# Side-chain swaps in a minibinder against a Paraliobacillus disulfide oxidoreductase

The site on this Paraliobacillus disulfide oxidoreductase poses a mixed chemical problem. Aromatic side chains lie among glutamates, with a cysteine-bearing loop and an arginine nearby, so a binder must cover nonpolar surface while accommodating both kinds of charge. Every structure here is a prediction, and every outcome is computed from those structures rather than measured.

Target sequence: MVNLTVYGAGEICPSCVNAPSSKETYEWLQAAVSRKFPNYNQIQFMYVDIFQQANNKQNQQWINKIKEEELFYPVIVVDNEFISEGNPRIKTIYQVLEQKIDADA

Starting binder, 92 residues: RRRREEYRRLFRLLARYLRHAAADPEYALRYFRPQFRHEAANIIGERVADPLVALADSMIGSGVLRSIRSDDELRRLVRRAIDRFMREYLGQ

This is the structural model for those sequences.
């Protein structure tokens, strides 16, 4: 099983009108990953808003890190490993998931 | 106190932005710059954020980031830039 979490901000910056929201990025990423790996059904997707109260310790630790280190959201974490910040490059996400899926096999 | 916290946050934000710009300036200008401006405004206010963005634009456009060989070198460049920036906006 592979856990993919997107940490995002619910608010949209006024000067980012042509950029997708963190939630839209999450939805796009979920669809793209499902199409890329159609025969692998062990990816758990989660979206976490960094400005709402975290429901577990691991999510709170990532939220704290994002705020303290001024990471660019959305931040993508796979199996508790930092993968990407800001608008993600899908090739990077695929490469990480390929490694995790191969290891799981 | 408050000024030291603003300095710390601006340093981390600028260093992180310019690290992305050093790796891929076109991608950084297109996809990171809007959020950089937004977060800078949250730290130091709307009026000061625009000059900071202009400073970052100048550093990217000058090509100085292409000669950076290590993260330490980048951090020193960013520290010098932030020190000068803060003097200009605090010394007036």
């Amino acid at each position: 099983m592979v856990n993919l979490t997107v940490y995002g901000a619910g608010e949209i910056c006024p000067s980012c009108v042509n950029a997708p929201s963190s939630k839209e990025t999450y939805e796009w990423l979920q669809a793209a990953v499902s199409r890329k790996f159609p025969n692998y059904n062990q990816i758990q997707f989660m979206y976490v808003d960094i400005f709402q109260q975290a429901n577990n310790k691991q999510n709170q630790q990532w939220i704290n890190k994002i705020k303290e280190e001024e990471l660019f959201y959305p931040v993508i974490v796979v199996d508790n490993e930092f993968i990407s910040e800001g608008n993600p490059r899908i090739k990077t996400i695929y490469q990480v998931l390929e490694q995790k899926i191969d290891a799981d096999a | 106190r408050r000024r030291r916290e603003e300095y710390r946050r601006l340093f981390r934000l600028l260093a992180r932005y310019l690290r992305h710009a050093a790796a891929d300036p076109e991608y950084a200008l297109r996809y990171f710059r809007p959020q950089f401006r937004h977060e800078a405004a949250n730290i130091i206010g709307e009026r000061v954020a625009d000059p900071l963005v202009a400073l970052a634009d100048s550093m990217i456009g000058s090509g100085v980031l292409r000669s950076i060989r290590s993260d330490d070198e980048l951090r020193r460049l960013v520290r010098r830039a932030i020190d000068r920036f803060m003097r200009e906006y605090l010394g007036q």

Each round makes one or more swaps in the current lead, the best binder so far, and compares the variant with it.

## Round 1: Y27→R

With Y27→R, in the binder's second helix, predicted affinity is higher. The tyrosine hydrogen-bonds to both the backbone and side chain of target N87 and rests against target R89. Arginine keeps the backbone bond and the packing but brings a positive charge close to R89, so the contacts do not explain the gain. This variant becomes the current lead.

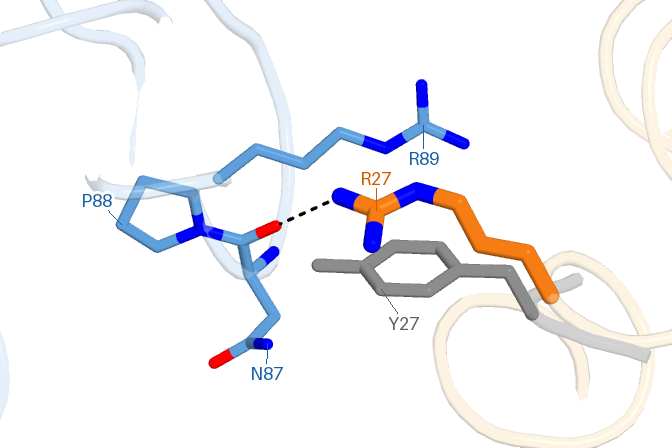
Y27→R beside target N87, P88 and R89, with the old side chain gray, the new one orange and target residues blue. The close-ups each come from a single predicted structure, whose polar contacts are dashed; the text goes by what most predictions agree on, which may be fewer bonds.

## Round 2: R9→Q and R12→W

Together, R9→Q and R12→W in the first helix lower predicted affinity sharply. In the current lead, R9 forms a salt bridge with target E70, while R12 lies against E70 and hydrogen-bonds to the backbone of target E68. The variant has no reliable modelled pose. Removing positive charge from this acidic patch is a plausible cause, and the swaps are dropped.

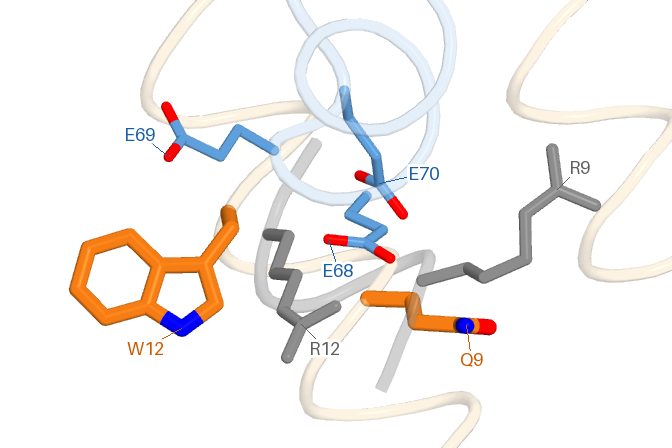
R9→Q and R12→W near target E68, E69 and E70.

## Round 3: R9→M and R12→E

Predicted affinity falls steeply with R9→M and R12→E, and the binder cannot be placed with confidence. Methionine cannot replace the salt bridge to target E70, and glutamate would face the acidic patch with a like charge. Either could be responsible, and neither is kept.

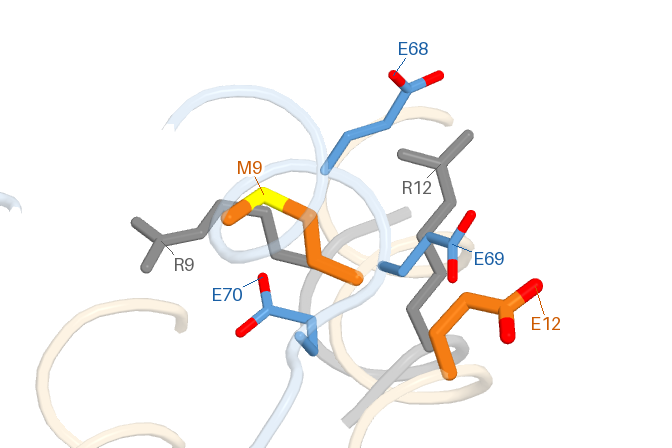
R9→M and R12→E near target E68, E69 and E70.

## Round 4: R16→L and Q35→F

Combining R16→L with Q35→F is expected to hurt binding badly. Binder R16 lies along target L71 and F72 and pairs with target E85. Binder Q35 contacts target F72 and Y73 and hydrogen-bonds to the Y73 backbone. Both replacements could offer nonpolar contact, but neither side chain can make these polar links. No dependable pose emerges, and the current lead stands.

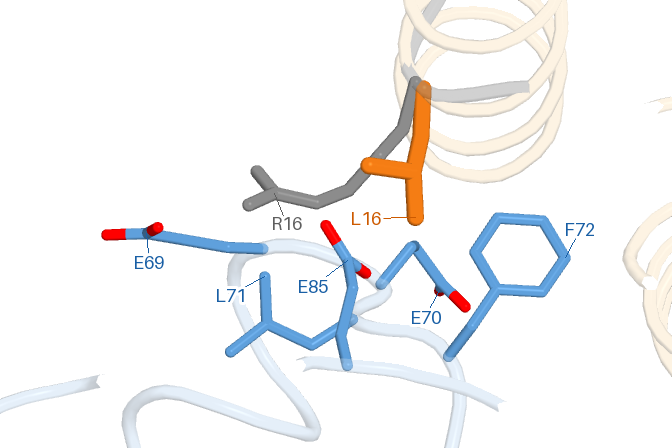
R16→L, laid onto the earlier design's pose, near target L71, F72 and E85.

## Round 5: Y31→E

For Y31→E, in the second helix, predicted affinity is lower. The tyrosine packs against target N87, which the glutamate only grazes. Binder L13 also loses contact with target F72 as binder H20 gains it. Thinner coverage of N87 may account for the decline in this setting, and the swap is set aside.

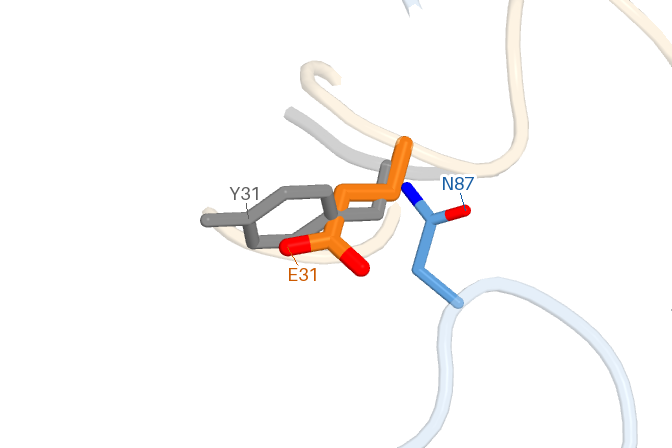
Y31→E next to target N87.

## Round 6: Y31→A

Y31→A sends predicted affinity far below that of the current lead. Alanine leaves only a methyl group where the ring meets target N87, and the pose becomes uncertain. Since glutamate costs less, some side-chain length here seems to support this lead's interface. The tyrosine stays.

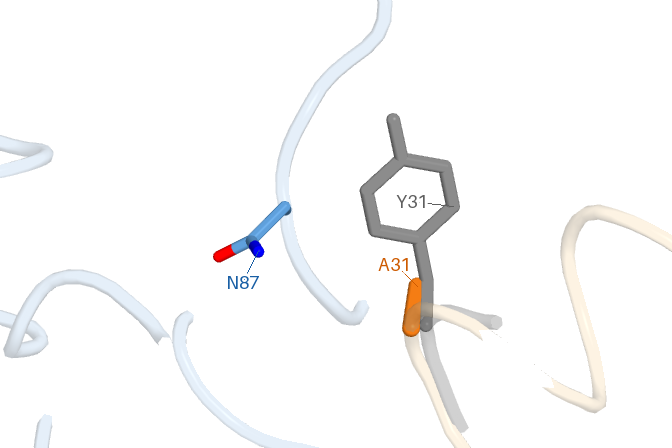
Y31→A next to target N87.

## Round 7: R9→F

On its own, R9→F causes a large fall in predicted affinity. Phenylalanine cannot form the salt bridge with target E70, and no convincing complex is modelled. This single swap suggests that the acidic patch favors a charged partner over a nonpolar ring. It is discarded.

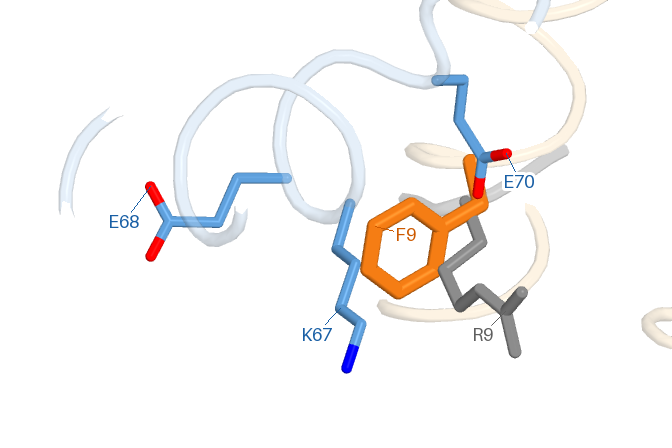
R9→F near target K67, E68 and E70.

## Round 8: F32→L, P34→E and F36→T

Predicted affinity is much lower with F32→L, P34→E and F36→T, all in the second helix. Binder F32 spans target F72, E85 and G86, whereas leucine reaches only F72. Glutamate at 34 keeps the contact with target C16 but lacks the backbone hydrogen bond to target S15. Threonine at 36 scarcely reaches F72, where the ring had packed. The combined loss of coverage may explain the result, and none of the swaps advances.

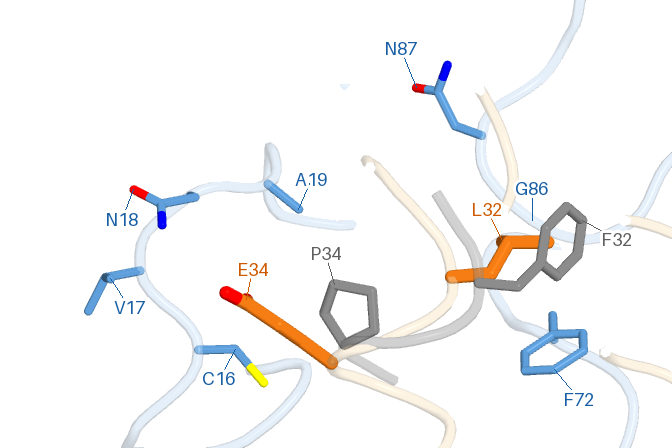
F32→L and P34→E near target C16, F72, G86 and N87.

## Round 9: Y17→F and F32→W

The pair Y17→F and F32→W is expected to hurt considerably. Both original binder rings sit against target F72. One swap removes a hydroxyl and the other enlarges a ring, possibly crowding the space by target E85 and G86. Without a trustworthy pose the cause remains open, and the current lead is retained.

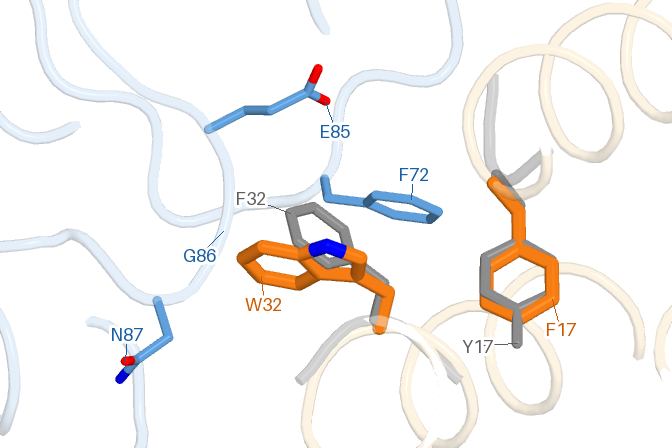
Y17→F and F32→W around target F72, E85, G86 and N87.

## Round 10: R27→I and H38→T

With R27→I and H38→T, predicted affinity falls a long way. Isoleucine cannot make the side-chain hydrogen bond from binder R27 to the target N87 backbone. Threonine is smaller than binder H38, which rests on target C13 and P14. The variant has no well-defined pose, and the two effects cannot be separated. Both swaps are dropped.

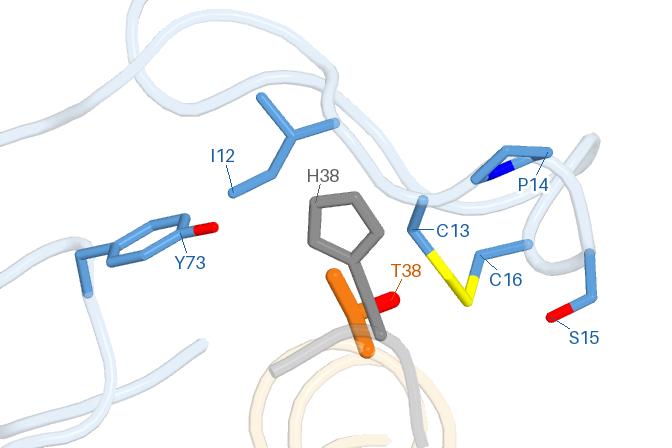
H38→T beside target C13, P14, S15 and C16.

## Round 11: R16→Y, F32→M and F36→L

R16→Y, F32→M and F36→L together give a far lower predicted affinity. All three binder positions border target F72. The swaps replace two rings with aliphatic chains and remove the charge that pairs with target E85, probably disturbing too much of this surface at once. The binder's placement is unresolved, and the variant is abandoned.

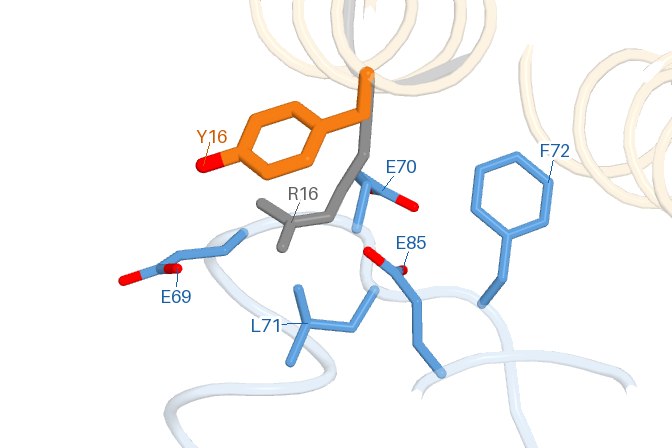
R16→Y, laid onto the earlier design's pose, near target L71, F72 and E85.

## Round 12: R37→H and E39→R

R37→H and E39→R, in the second helix, raise predicted affinity sharply. Binder E39 hydrogen-bonds to target Y73 but sits near the like-charged target E70. Arginine instead forms a salt bridge with E70 and hydrogen-bonds to the target L71 backbone. At 37, histidine makes a hydrogen bond to target S15, which the arginine hardly reaches. Binder P34 also settles against S15, and binder H38 gains a bond to target E11.

Relief of charge repulsion and a closer fit to the cysteine loop may both contribute. The two swaps enter the current lead.

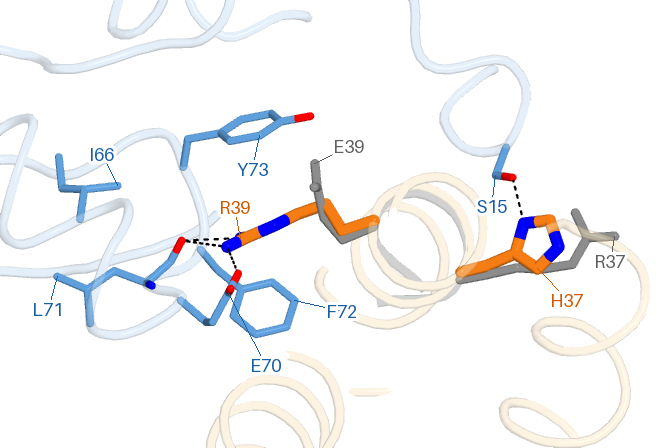
R37→H and E39→R with target S15, I66, E70, L71 and Y73.

## Round 13: Y31→E, A41→V and E46→P

Y31→E, A41→V and E46→P are expected to help as a set. Glutamate at 31 again only brushes target N87. Position 41 in the second helix and position 46 in the third make no consistent target contact before or after, so these contacts leave the gain unexplained. Y31→E was unfavorable alone in round 5, suggesting that its companions or the changed background matter. All three are carried forward.

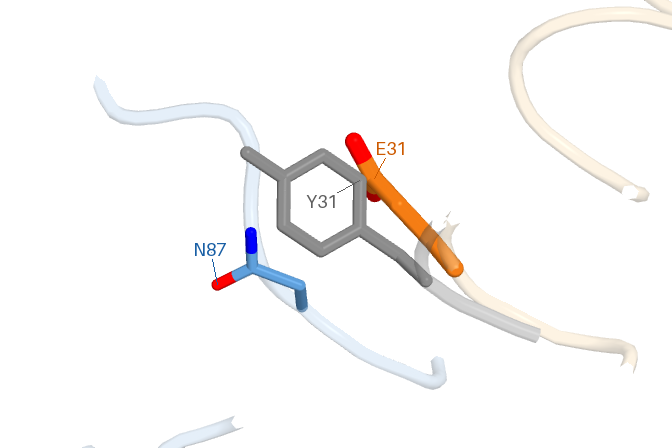
Y31→E next to target N87.

## Round 14: A23→E and F32→L

Predicted affinity is essentially unchanged by A23→E and F32→L. Position 23, in the first helix, has no lasting target contact in either form. Leucine at 32 keeps target F72 but gives up target E85 and G86, while binder R27 gains a hydrogen bond to the E85 backbone, perhaps compensating. A smaller hydrophobic residue thus appears tolerable here, but the current lead stays.

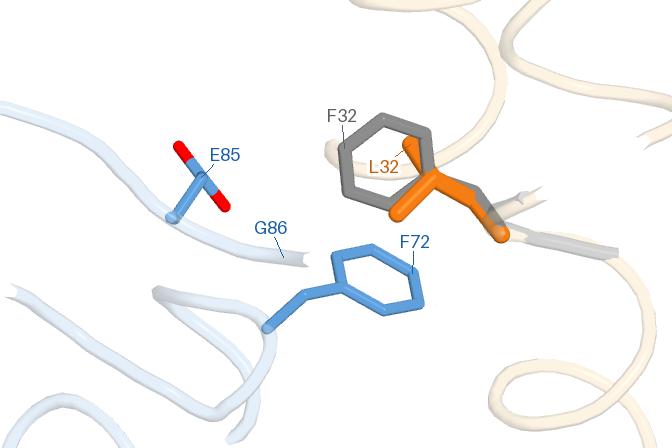
F32→L beside target F72, E85 and G86.

## Round 15: R9→E and F32→Y

Under R9→E and F32→Y, predicted affinity falls. In the current lead, binder R9 and R12 now form salt bridges with target E69. The variant loses both and places E9 close to target E70. Tyrosine at 32 keeps target F72 and hydrogen-bonds to the target E85 backbone, but no longer packs against E85 and G86. Charge reversal is a likely contributor, though it is not tested alone. Neither swap is kept.

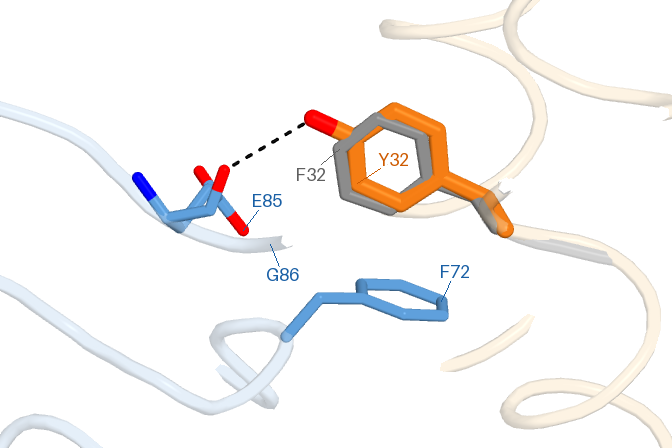
F32→Y beside target F72, E85 and G86.

## Round 16: R27→S, P34→N and H38→Q

A much lower predicted affinity follows R27→S, P34→N and H38→Q. Serine hydrogen-bonds to target R89 but loses the target N87 backbone. Asparagine gives up the proline's packing on target S15 and C16. Glutamine keeps target C13 but loses the histidine's bond to target E11. Binder R9 and R12 also shift from target E69 to E70. A looser hold on the cysteine loop may be part of the cost, and the variant is rejected.

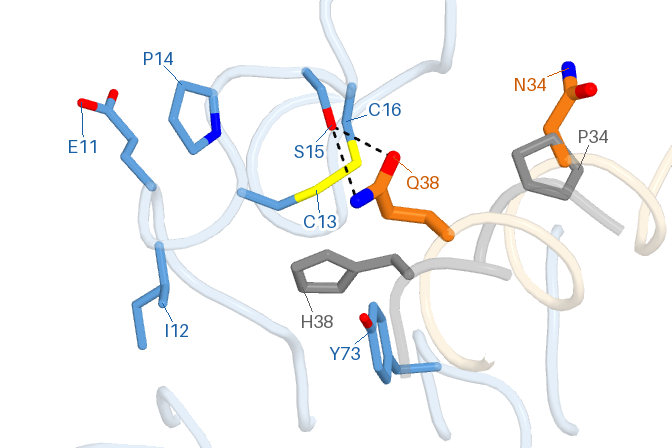
P34→N and H38→Q along target E11, C13, S15 and C16.

## Round 17: R9→H and R27→I

R9→H with R27→I leaves predicted affinity about level. Histidine hydrogen-bonds to target E70, and the salt bridges from binder positions 9 and 12 to target E69 disappear. Isoleucine loses the bond to target N87 and makes little contact with target R89. It also removes a positive charge beside R89, which now pairs with binder E31. Gains and losses may cancel, and the current lead is unchanged.

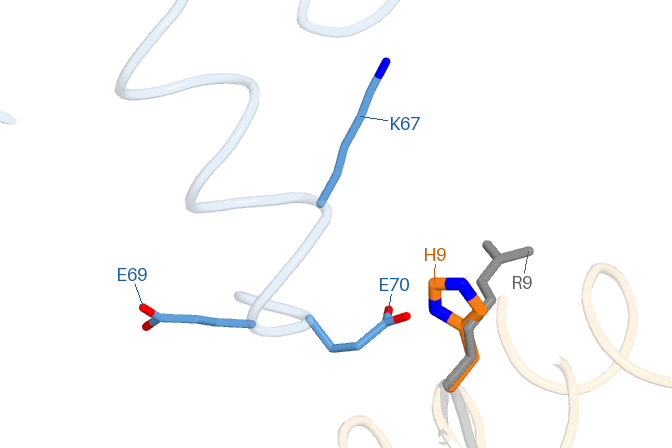
R9→H near target K67, E69 and E70.

## Round 18: R9→H

Taken alone, R9→H is expected to hurt. Histidine again bonds to target E70, and binder positions 9 and 12 lose their salt bridges with target E69, although binder R16 gains one. A shorter, mostly neutral side chain seems a poorer match for this patch. Comparison with round 17 suggests that R27→I offsets the loss there, possibly by letting binder E31 pair with target R89. The swap is not adopted.

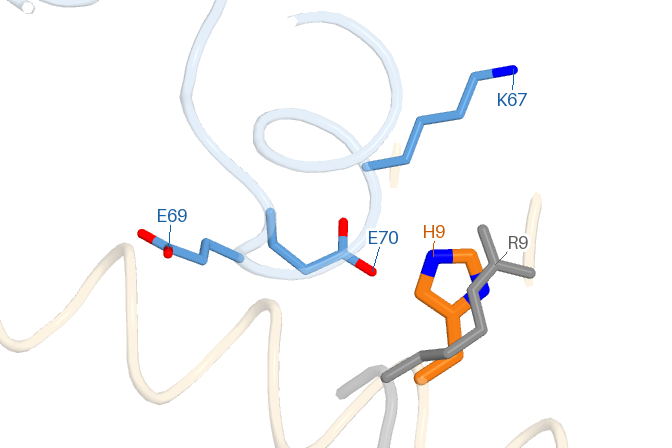
R9→H near target K67, E69 and E70.

## The best design and what the target favors

The best design comes from round 13 and carries Y27→R, Y31→E, R37→H, E39→R, A41→V and E46→P. Its interface is modelled with confidence, and its predicted affinity is far higher than that of the starting binder.

Final sequence: RRRREEYRRLFRLLARYLRHAAADPERALREFRPQFHHRAVNIIGPRVADPLVALADSMIGSGVLRSIRSDDELRRLVRRAIDRFMREYLGQ

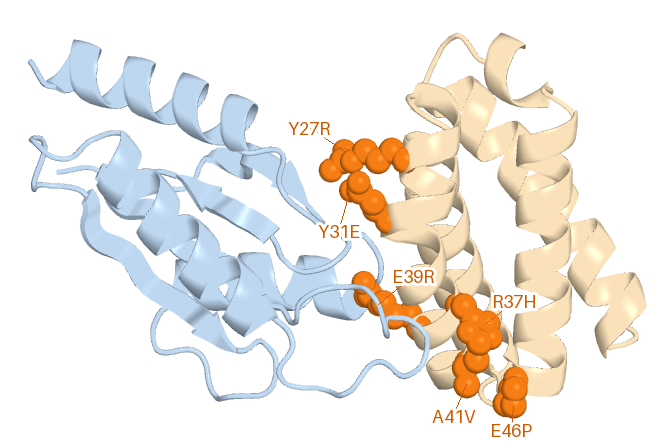
The whole final complex, with the target pale blue, the binder pale orange and side chains that differ from the start as orange spheres.

The predictions favor positive side chains facing the target's acidic E68–E70 stretch. In the final model, binder R9 and R12 pair with target E69, R16 pairs with target E85, and R39 hydrogen-bonds to the backbones of target I66 and L71. The evidence is most direct at position 9, where single swaps away from arginine lower predicted affinity.

Target F72 is enclosed by binder L13, R16, Y17, F32, Q35 and F36. The predictions favor keeping this largely hydrophobic surround, along with the hydrogen bonds from binder Q35 to target Y73 and from binder H20 to target E85. Leucine can serve at 32. Along the cysteine loop, they favor binder P34 for packing and H37 and H38 for hydrogen bonds, although these positions were changed only in combinations. Near target N87 and R89, preferences depend on context: arginine outperforms the starting tyrosine at binder position 27, while isoleucine appears workable alongside binder E31.

The predictions disfavor acidic or nonpolar replacements for the arginines facing the glutamate patch, trimming position 31 to alanine, and replacing several residues around target F72 at once.